The binder covers a surface of a DUF930 domain-containing protein from Alphaproteobacteria that spans a helical patch near the N terminus, a short strand with its adjoining loop, and the C-terminal tail. The binder is a nanobody (VHH), and residues are numbered sequentially along each chain. All structures and effects described here are computed predictions, not measurements.

Target sequence: MNSRIWLVAVLLAAPAMAQARSIADQLRKLDPEERAHQVCVIKGIDTIRRDGKLPKADRIKTSITGRAEFTGGEVSTKGGAVRAKSHWYKLKFTCAVSEDQMKALSFKYEVGAEIPEDTWEDLGLWR

Starting binder sequence: ELQLVESGGGLVQAGGSLTVSCAASGDLSRASVAGWSRQAPGKERELVAEINIIGLASYADTVKGRFTISRDNAKNTLYLQMNSLKPEDTAMYYCAAVIGSKYSSRFHWGQGTQVTVSG

Modelled complex:
Amino acid sequence: MNSRIWLVAVLLAAPAMAQARSIADQLRKLDPEERAHQVCVIKGIDTIRRDGKLPKADRIKTSITGRAEFTGGEVSTKGGAVRAKSHWYKLKFTCAVSEDQMKALSFKYEVGAEIPEDTWEDLGLWR
Amino acid sequence: ELQLVESGGGLVQAGGSLTVSCAASGDLSRASVAGWSRQAPGKERELVAEINIIGLASYADTVKGRFTISRDNAKNTLYLQMNSLKPEDTAMYYCAAVIGSKYSSRFHWGQGTQVTVSG
């Protein structure tokens, strides 16, 4: 009588993923100005990547010098920053948003000079 | 003033998992960004993961698919779940956040928690 010991494969439980909420649900919780900023950041990264000058663009901060303005359904800044390939560049943009600020309708921008690395920490920019 | 305190570091076997936590004294739900950086001996501090105010996470290429950042606003705590750990992940792990453009745009840093991956 053959006794077979089967090694039961221990299924390692997938690590608990952080409970993620949908982007839309999180946007709805923000006030209109902050919501407008966030949809413009999302649109801006995508637009800058597709334009090809900074194909590795991965982060935008709208307000490194003063707060970006939200007026007349537009977010605008002369003091933003965009990150690409672990370096930060000055960014100016104007971004039109929908009435409910759930969608960016347009994003027009100018990428400026690289921001000196020794200033990143004080400007709240990741290394 | 925002204070950040990391915990949960330790020694772990290669291929293992570990969760590090960052308790904040300030309101993390108002952080424009919060994240984890790490520094191995003799290396510069490098960004590992970040999460923004709407819960969008971004990761360094070296940890994508293995690490997960999360934020629990009710507990005012930032987490980093680290899976499939490698000896190269050995470092001091630092929590950082930028709270509200209204008051300050610079990072506030914790003192770090050591993660050591043997193997």
């Amino acid at each position: 009588m053959n006794s077979r010991i089967w090694l039961v494969a221990v299924l390692l439980a997938a690590p608990a993923m952080a409970q993620a909420r949908s982007i839309a649900d999180q946007l709805r919780k923000l006030d209109p100005e902050e919501r407008a900023h966030q949809v413009c950041v999302i649109k801006g990264i995508d637009t800058i990547r597709r334009d090809g000058k900074l194909p590795k663009a991965d982060r935008i901060k709208t307000s490194i010098t003063g707060r970006a303005e939200f007026t007349g359904g537009e977010v605008s800044t002369k003091g933003g920053a965009v990150r690409a390939k672990s370096h930060w560049y000055k960014l100016k943009f104007t971004c039109a948003v929908s009435e409910d600020q759930m969608k960016a309708l347009s994003f027009k921008y100018e990428v400026g000079a690289e921001i000196p690395e020794d200033t990143w920490e004080d400007l709240g920019l990741w290394r | 003033e925002l204070q950040l305190v990391e915990s949960g570091g330790g020694l772990v076997q290669a291929g293992g998992s570990l969760t590090v936590s960052c308790a904040a004294s300030g309101d993390l739900s108002r952080a424009s960004v919060a994240g984890w950086s790490r520094q191995a001996p003799g290396k510069e501090r490098e960004l590992v993961a970040e999460i923004n105010i709407i819960g969008l996470a971004s990761y360094a290429d070296t940890v994508k698919g293995r690490f997960t950042i999360s934020r629990d606003n009710a507990k005012n705590t930032l987490y980093l779940q680290m899976n499939s750990l490698k000896p190269e992940d050995t470092a001091m792990y630092y929590c950082a956040a930028v709270i509200g453009s209204k008051y300050s745009s610079r990072f506030h840093w914790g003192q770090g928690t050591q993660v050591t991956v043997s193997g």

Each candidate is made from the running best, initially the starting binder, and compared with it. All mutations are in the binder.

Carrying E to K at position 50, I to V at position 54 and R to F at position 106, the binder forms a far weaker predicted interaction than the running best. Beforehand, E50 in CDR2 forms a salt bridge with target R59, I54 rests on the helical patch, and R106 in CDR3 grazes the tail. The candidate cannot be placed reliably. Repulsion between K50 and target R59 is plausible, but no single mutation can be blamed.

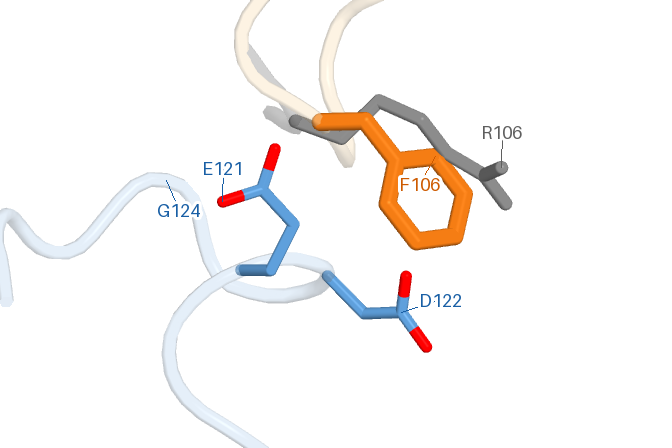
R to F at position 106, overlaid on the earlier pose near target E121, D122 and G124, with the old side chain gray, the new one orange and target residues blue. The close-ups each come from a single predicted structure, whose polar contacts are dashed; the text goes by what most predictions agree on, which may be fewer bonds.

The verdict on L to I at position 56 is essentially unchanged predicted binding. This CDR2 residue keeps its contact with target I23 and adds target I42, suggesting that either aliphatic shape suits these nonpolar neighbors. L56 stays.

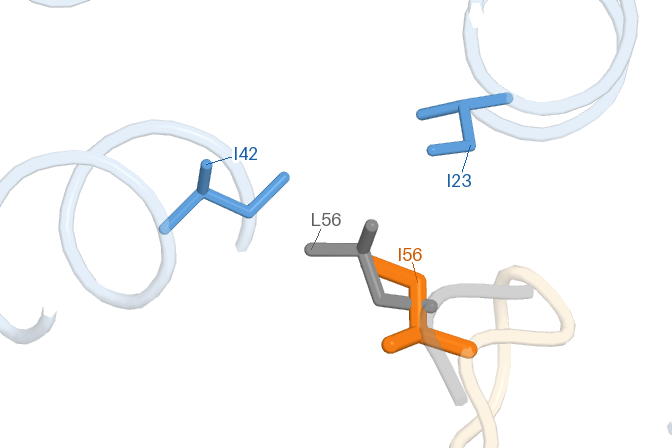
L to I at position 56, with target I23 and I42.

Predicted binding by the candidate with V to W at position 33, G to E at position 35 and L to W at position 56 falls far behind that of the running best. Originally, V33 in CDR1 lies against target W126, G35 just reaches that ring, and L56 meets target I23. The new contacts are uncertain, although three larger side chains, one charged, could crowd these sites.

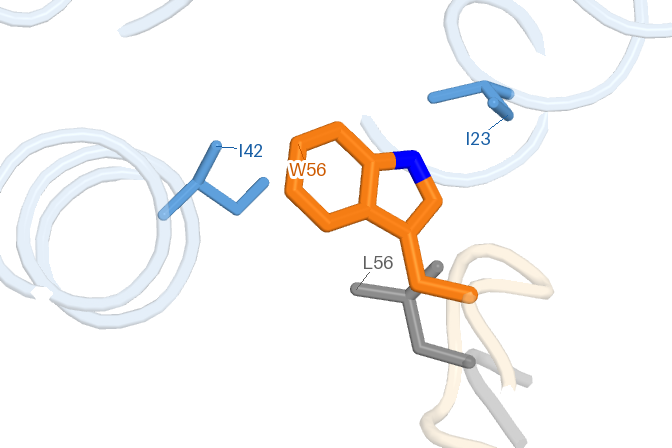
L to W at position 56, with target I23 and I42.

Modeling suggests that, upon V to M at position 33, E to W at position 50 and L to W at position 56, the binder loses much of its affinity. V33 and E50 both adjoin target W126, and L56 adjoins target I23. No dependable arrangement emerges for their replacements, so excess bulk is only a possible explanation.

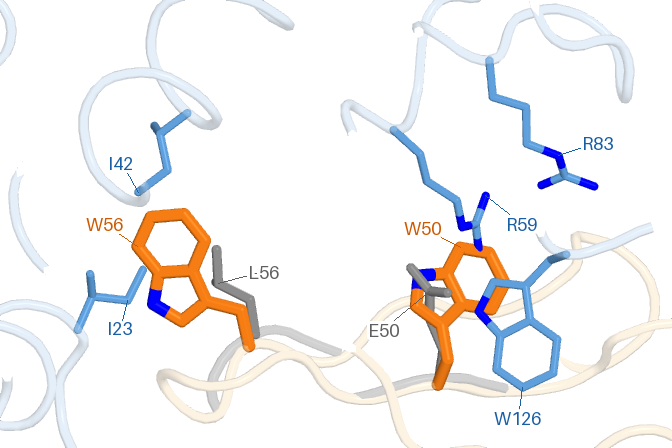
E to W at position 50 and L to W at position 56, overlaid on the earlier pose near target I23, I42, R59, R83 and W126.

Carrying I to N at position 53, I to L at position 54 and S to E at position 101, the binder is expected to interact far more weakly than the running best. Both isoleucines lean on target Q38, I54 also covers target Q26 and L27, and S101 skims target R67. The mutations may spoil the nonpolar fit to the helical patch, but the geometry is unresolved and their effects cannot be separated.

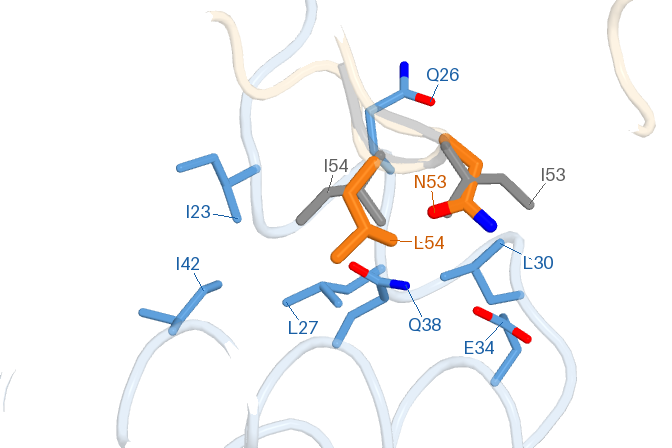
I to N at position 53 and I to L at position 54, overlaid on the earlier pose near target Q26, L27, L30, E34 and Q38.

The computed verdict on K to Y at position 102 is improved binding. The CDR3 lysine has no consistent partner, whereas tyrosine lies against target E34 and H37 and hydrogen-bonds through its backbone to target S63. A rigid ring probably settles on this helix more readily than a flexible chain. This candidate becomes the running best.

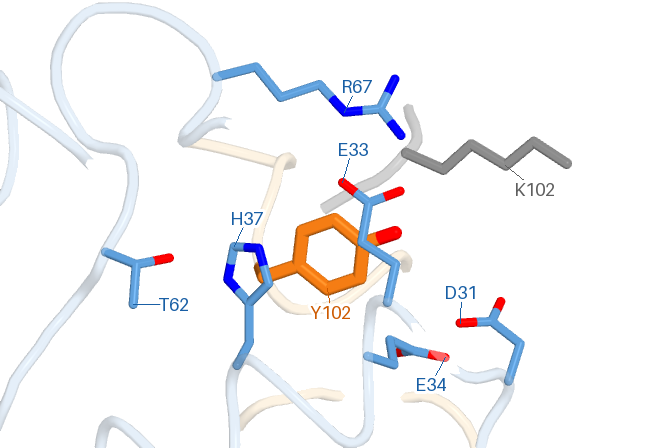
K to Y at position 102, with the old binder overlaid on the new pose near target E33, E34, H37 and R67.

With F to Y at position 107, predicted binding trails that of the running best. The CDR3 phenylalanine contacts target G124, L125 and W126. Tyrosine loses the L125 contact, and binder W109 loses its hydrogen bond to target E121. The added hydroxyl may disturb the seating of the tail, and F107 is kept.

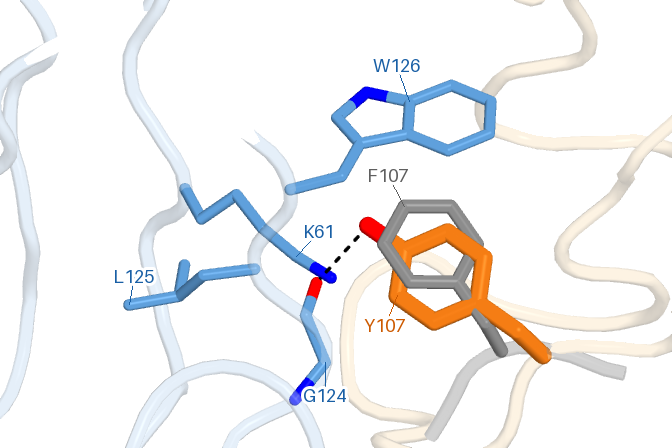
F to Y at position 107, with target K61, G124, L125 and W126.

Modeling suggests that, upon G to S at position 35, the binder loses affinity. Serine presses against target W126, which glycine only brushes. Contacts appear elsewhere, including binder L47 with target R127, but the hydrogen bond from binder W109 to target E121 disappears. Even a small side chain here may nudge the tail aside, so more contact need not mean a better fit.

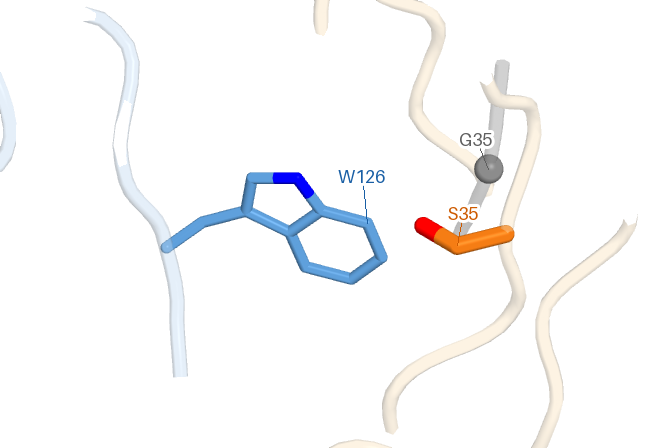
G to S at position 35, with target W126.

Carrying Y to W at position 103, the binder forms a predicted interaction that roughly matches that of the running best. Tyrosine rests on target R67, and the larger indole also reaches target E33, H37 and S63. The contacts do not explain why this wider coverage brings no gain. Y103 remains.

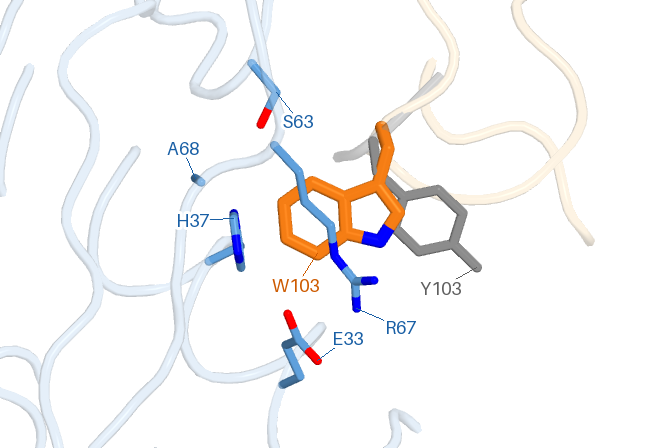
Y to W at position 103, with target E33, H37, S63, R67 and A68.

The verdict on I to E at position 99, S to G at position 105 and R to K at position 106 is little change in predicted binding. Before mutation, I99 has no regular partner, S105 makes only glancing contact, and R106 forms a salt bridge with target D122. None of the replacements engages the target consistently, which suggests that this bridge is dispensable. The set is not carried forward.

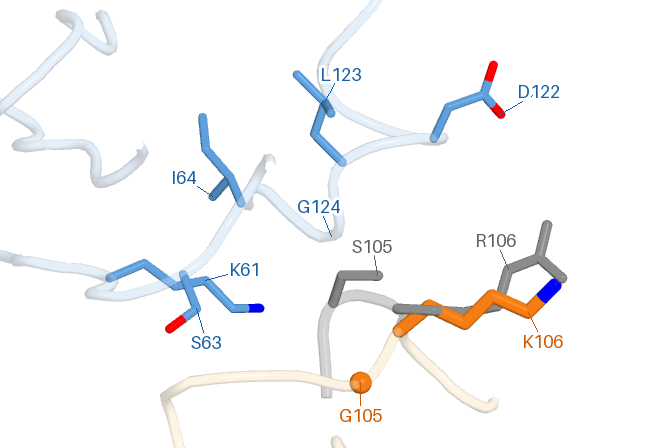
S to G at position 105 and R to K at position 106, with target K61, D122, L123 and G124.

For A to E at position 34, modeled binding falls short of that of the running best. The CDR1 alanine sits at the fringe of target W126, while glutamate forms a salt bridge with target R59. Binder V33 and E50, however, both lose contact with target W126. The new charge pair apparently fails to repay a looser hold on that ring.

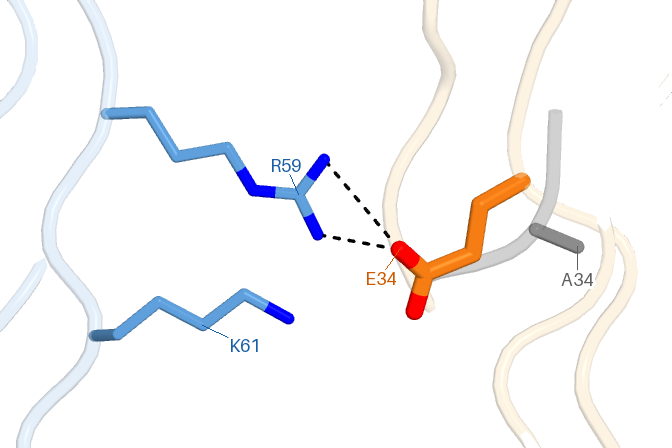
A to E at position 34, with target R59 and K61.

Modeling suggests that, upon V to S at position 33, the binder gains substantially in affinity. Serine preserves the contact with target W126 and adds a hydrogen bond to it, which valine's side chain cannot offer. Binder E50 gives up its own hydrogen bond to that residue, while binder I54 gains contact with target Q38 and binder S105 with target L123. A small polar group seems to seat the tail better, and S33 joins Y102 in the running best.

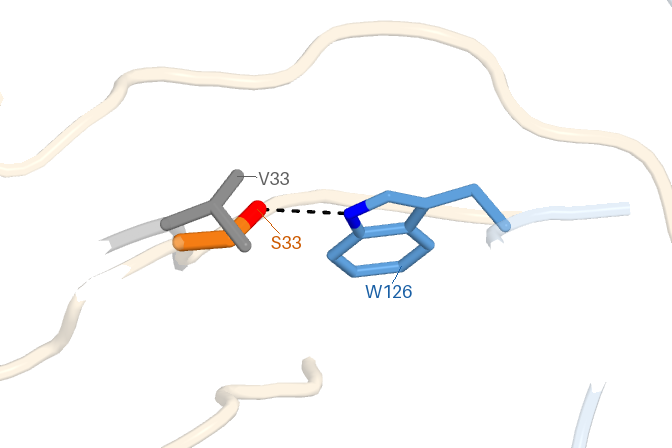
V to S at position 33, with target W126.

Carrying I to V at position 54, the binder is predicted to hold the target about as well as the running best does. Valine keeps target Q26, L27 and Q38 and exchanges target I42 for I23. The patch appears to accept either branched nonpolar residue, and the running best is unchanged.

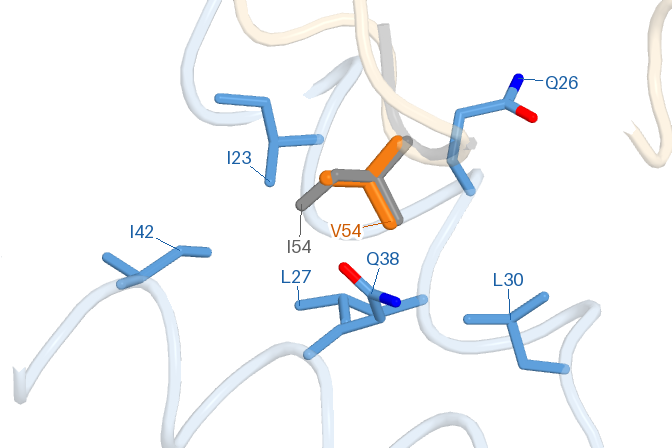
I to V at position 54, with target I23, Q26, L27, L30, Q38 and I42.

The predicted verdict on S to T at position 58 is similar binding. The CDR2 serine hydrogen-bonds to target R59, whereas threonine rests against target D58. One modest contact with the strand may offset the other, and the mutation is not adopted.

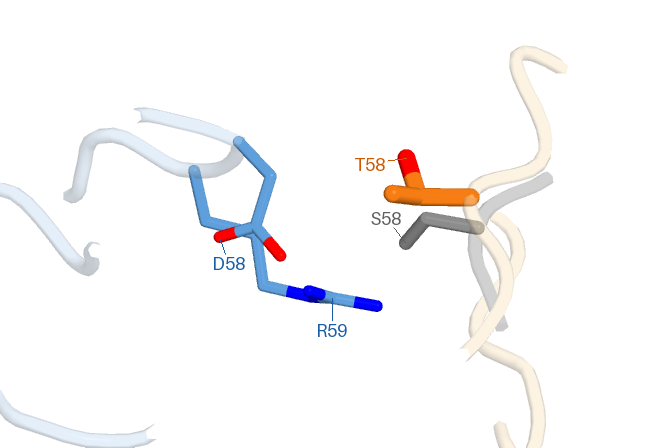
S to T at position 58, with target D58 and R59.

With E to L at position 50, I to V at position 54 and S to Q at position 58, predicted binding surpasses that of the running best. L50 replaces the salt bridge to target R59 with packing against it, and still touches target W126. Q58 lies along target R59, hydrogen-bonding to it and to the backbone of target D58, while V54 again trades target I42 for I23. Elsewhere, binder V98 gains target G124 and W126, although some other CDR3 contacts lapse.

Since V54 alone changes little, the gain plausibly involves positions 50 and 58, with leucine suiting the nonpolar parts of arginine and tryptophan and glutamine supplying polar partners. Neither is tested alone. All three mutations enter the running best.

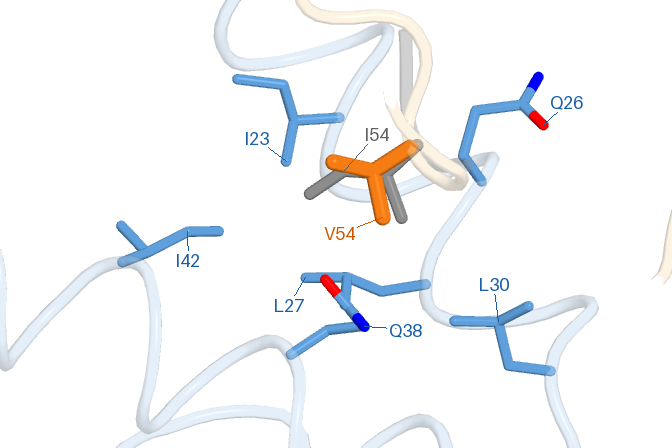
I to V at position 54 within the combined candidate, with target I23, Q26, L27, L30, Q38 and I42.

Modeling suggests that, upon V to E at position 98, the binder suffers a large loss of affinity. The CDR3 valine lies on target G124 and W126, whereas glutamate forms salt bridges with target R59 and K61. The binder shifts, and its S33 loses both packing and hydrogen bonding with target W126. As at position 34, pairing with the basic strand seems to come at the expense of the tail.

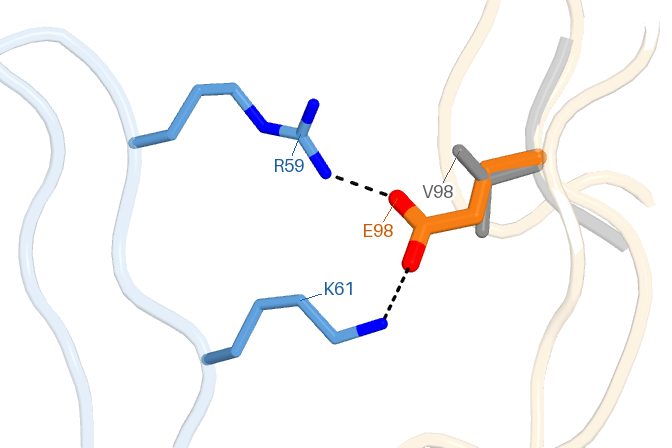
V to E at position 98, with the old binder overlaid on the new pose near target R59 and K61.

Carrying F to K at position 107, the binder forms a computed interaction comparable to that of the running best. Lysine retains contact with target E121, G124 and W126, adds a salt bridge to E121, and replaces packing on target L125 with a hydrogen bond to its backbone. An aromatic ring thus appears unnecessary, and engaging L125, which tyrosine fails to do, may matter more. F107 is retained.

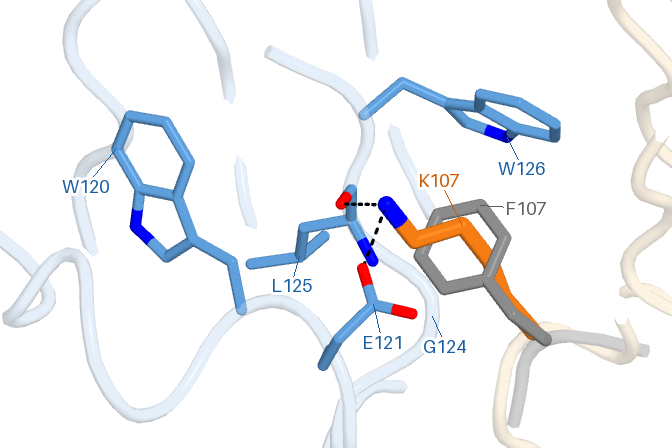
F to K at position 107, with target W120, E121, G124, L125 and W126.

The best design overall combines V to S at position 33, E to L at position 50, I to V at position 54, S to Q at position 58 and K to Y at position 102. Its interface is modeled with confidence, and its predicted binding is far better than that of the starting binder.

Final binder sequence: ELQLVESGGGLVQAGGSLTVSCAASGDLSRASSAGWSRQAPGKERELVALINIVGLAQYADTVKGRFTISRDNAKNTLYLQMNSLKPEDTAMYYCAAVIGSYYSSRFHWGQGTQVTVSG

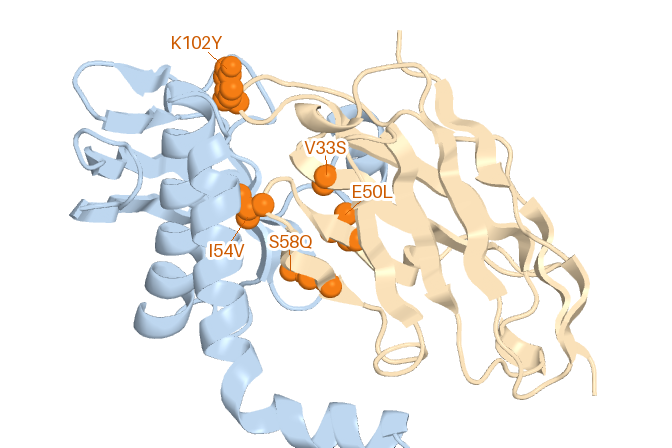
The whole final complex, with the target pale blue, the binder pale orange and side chains that differ from the start shown as orange spheres.

The predictions favor a binder that encloses target W126, using a small hydrogen-bonding residue at position 33 and nonpolar side chains at 47, 50, 96 and 98. Glycine is preferred to serine at 35, and phenylalanine or lysine to tyrosine at 107. On the target's helical patch, they favor aliphatic binder residues at 53, 54 and 56, and a tyrosine at 102 against target E34 and H37. Around target R59, they favor leucine at 50 with glutamine at 58, at least in combination with valine at 54.

The predictions argue against glutamate at binder positions 34 and 98, where new salt bridges accompany lost contact with target W126. Less certainly, because the mutations come in groups, they also argue against bulky residues at 33, 50 and 56 and a positive charge at 50.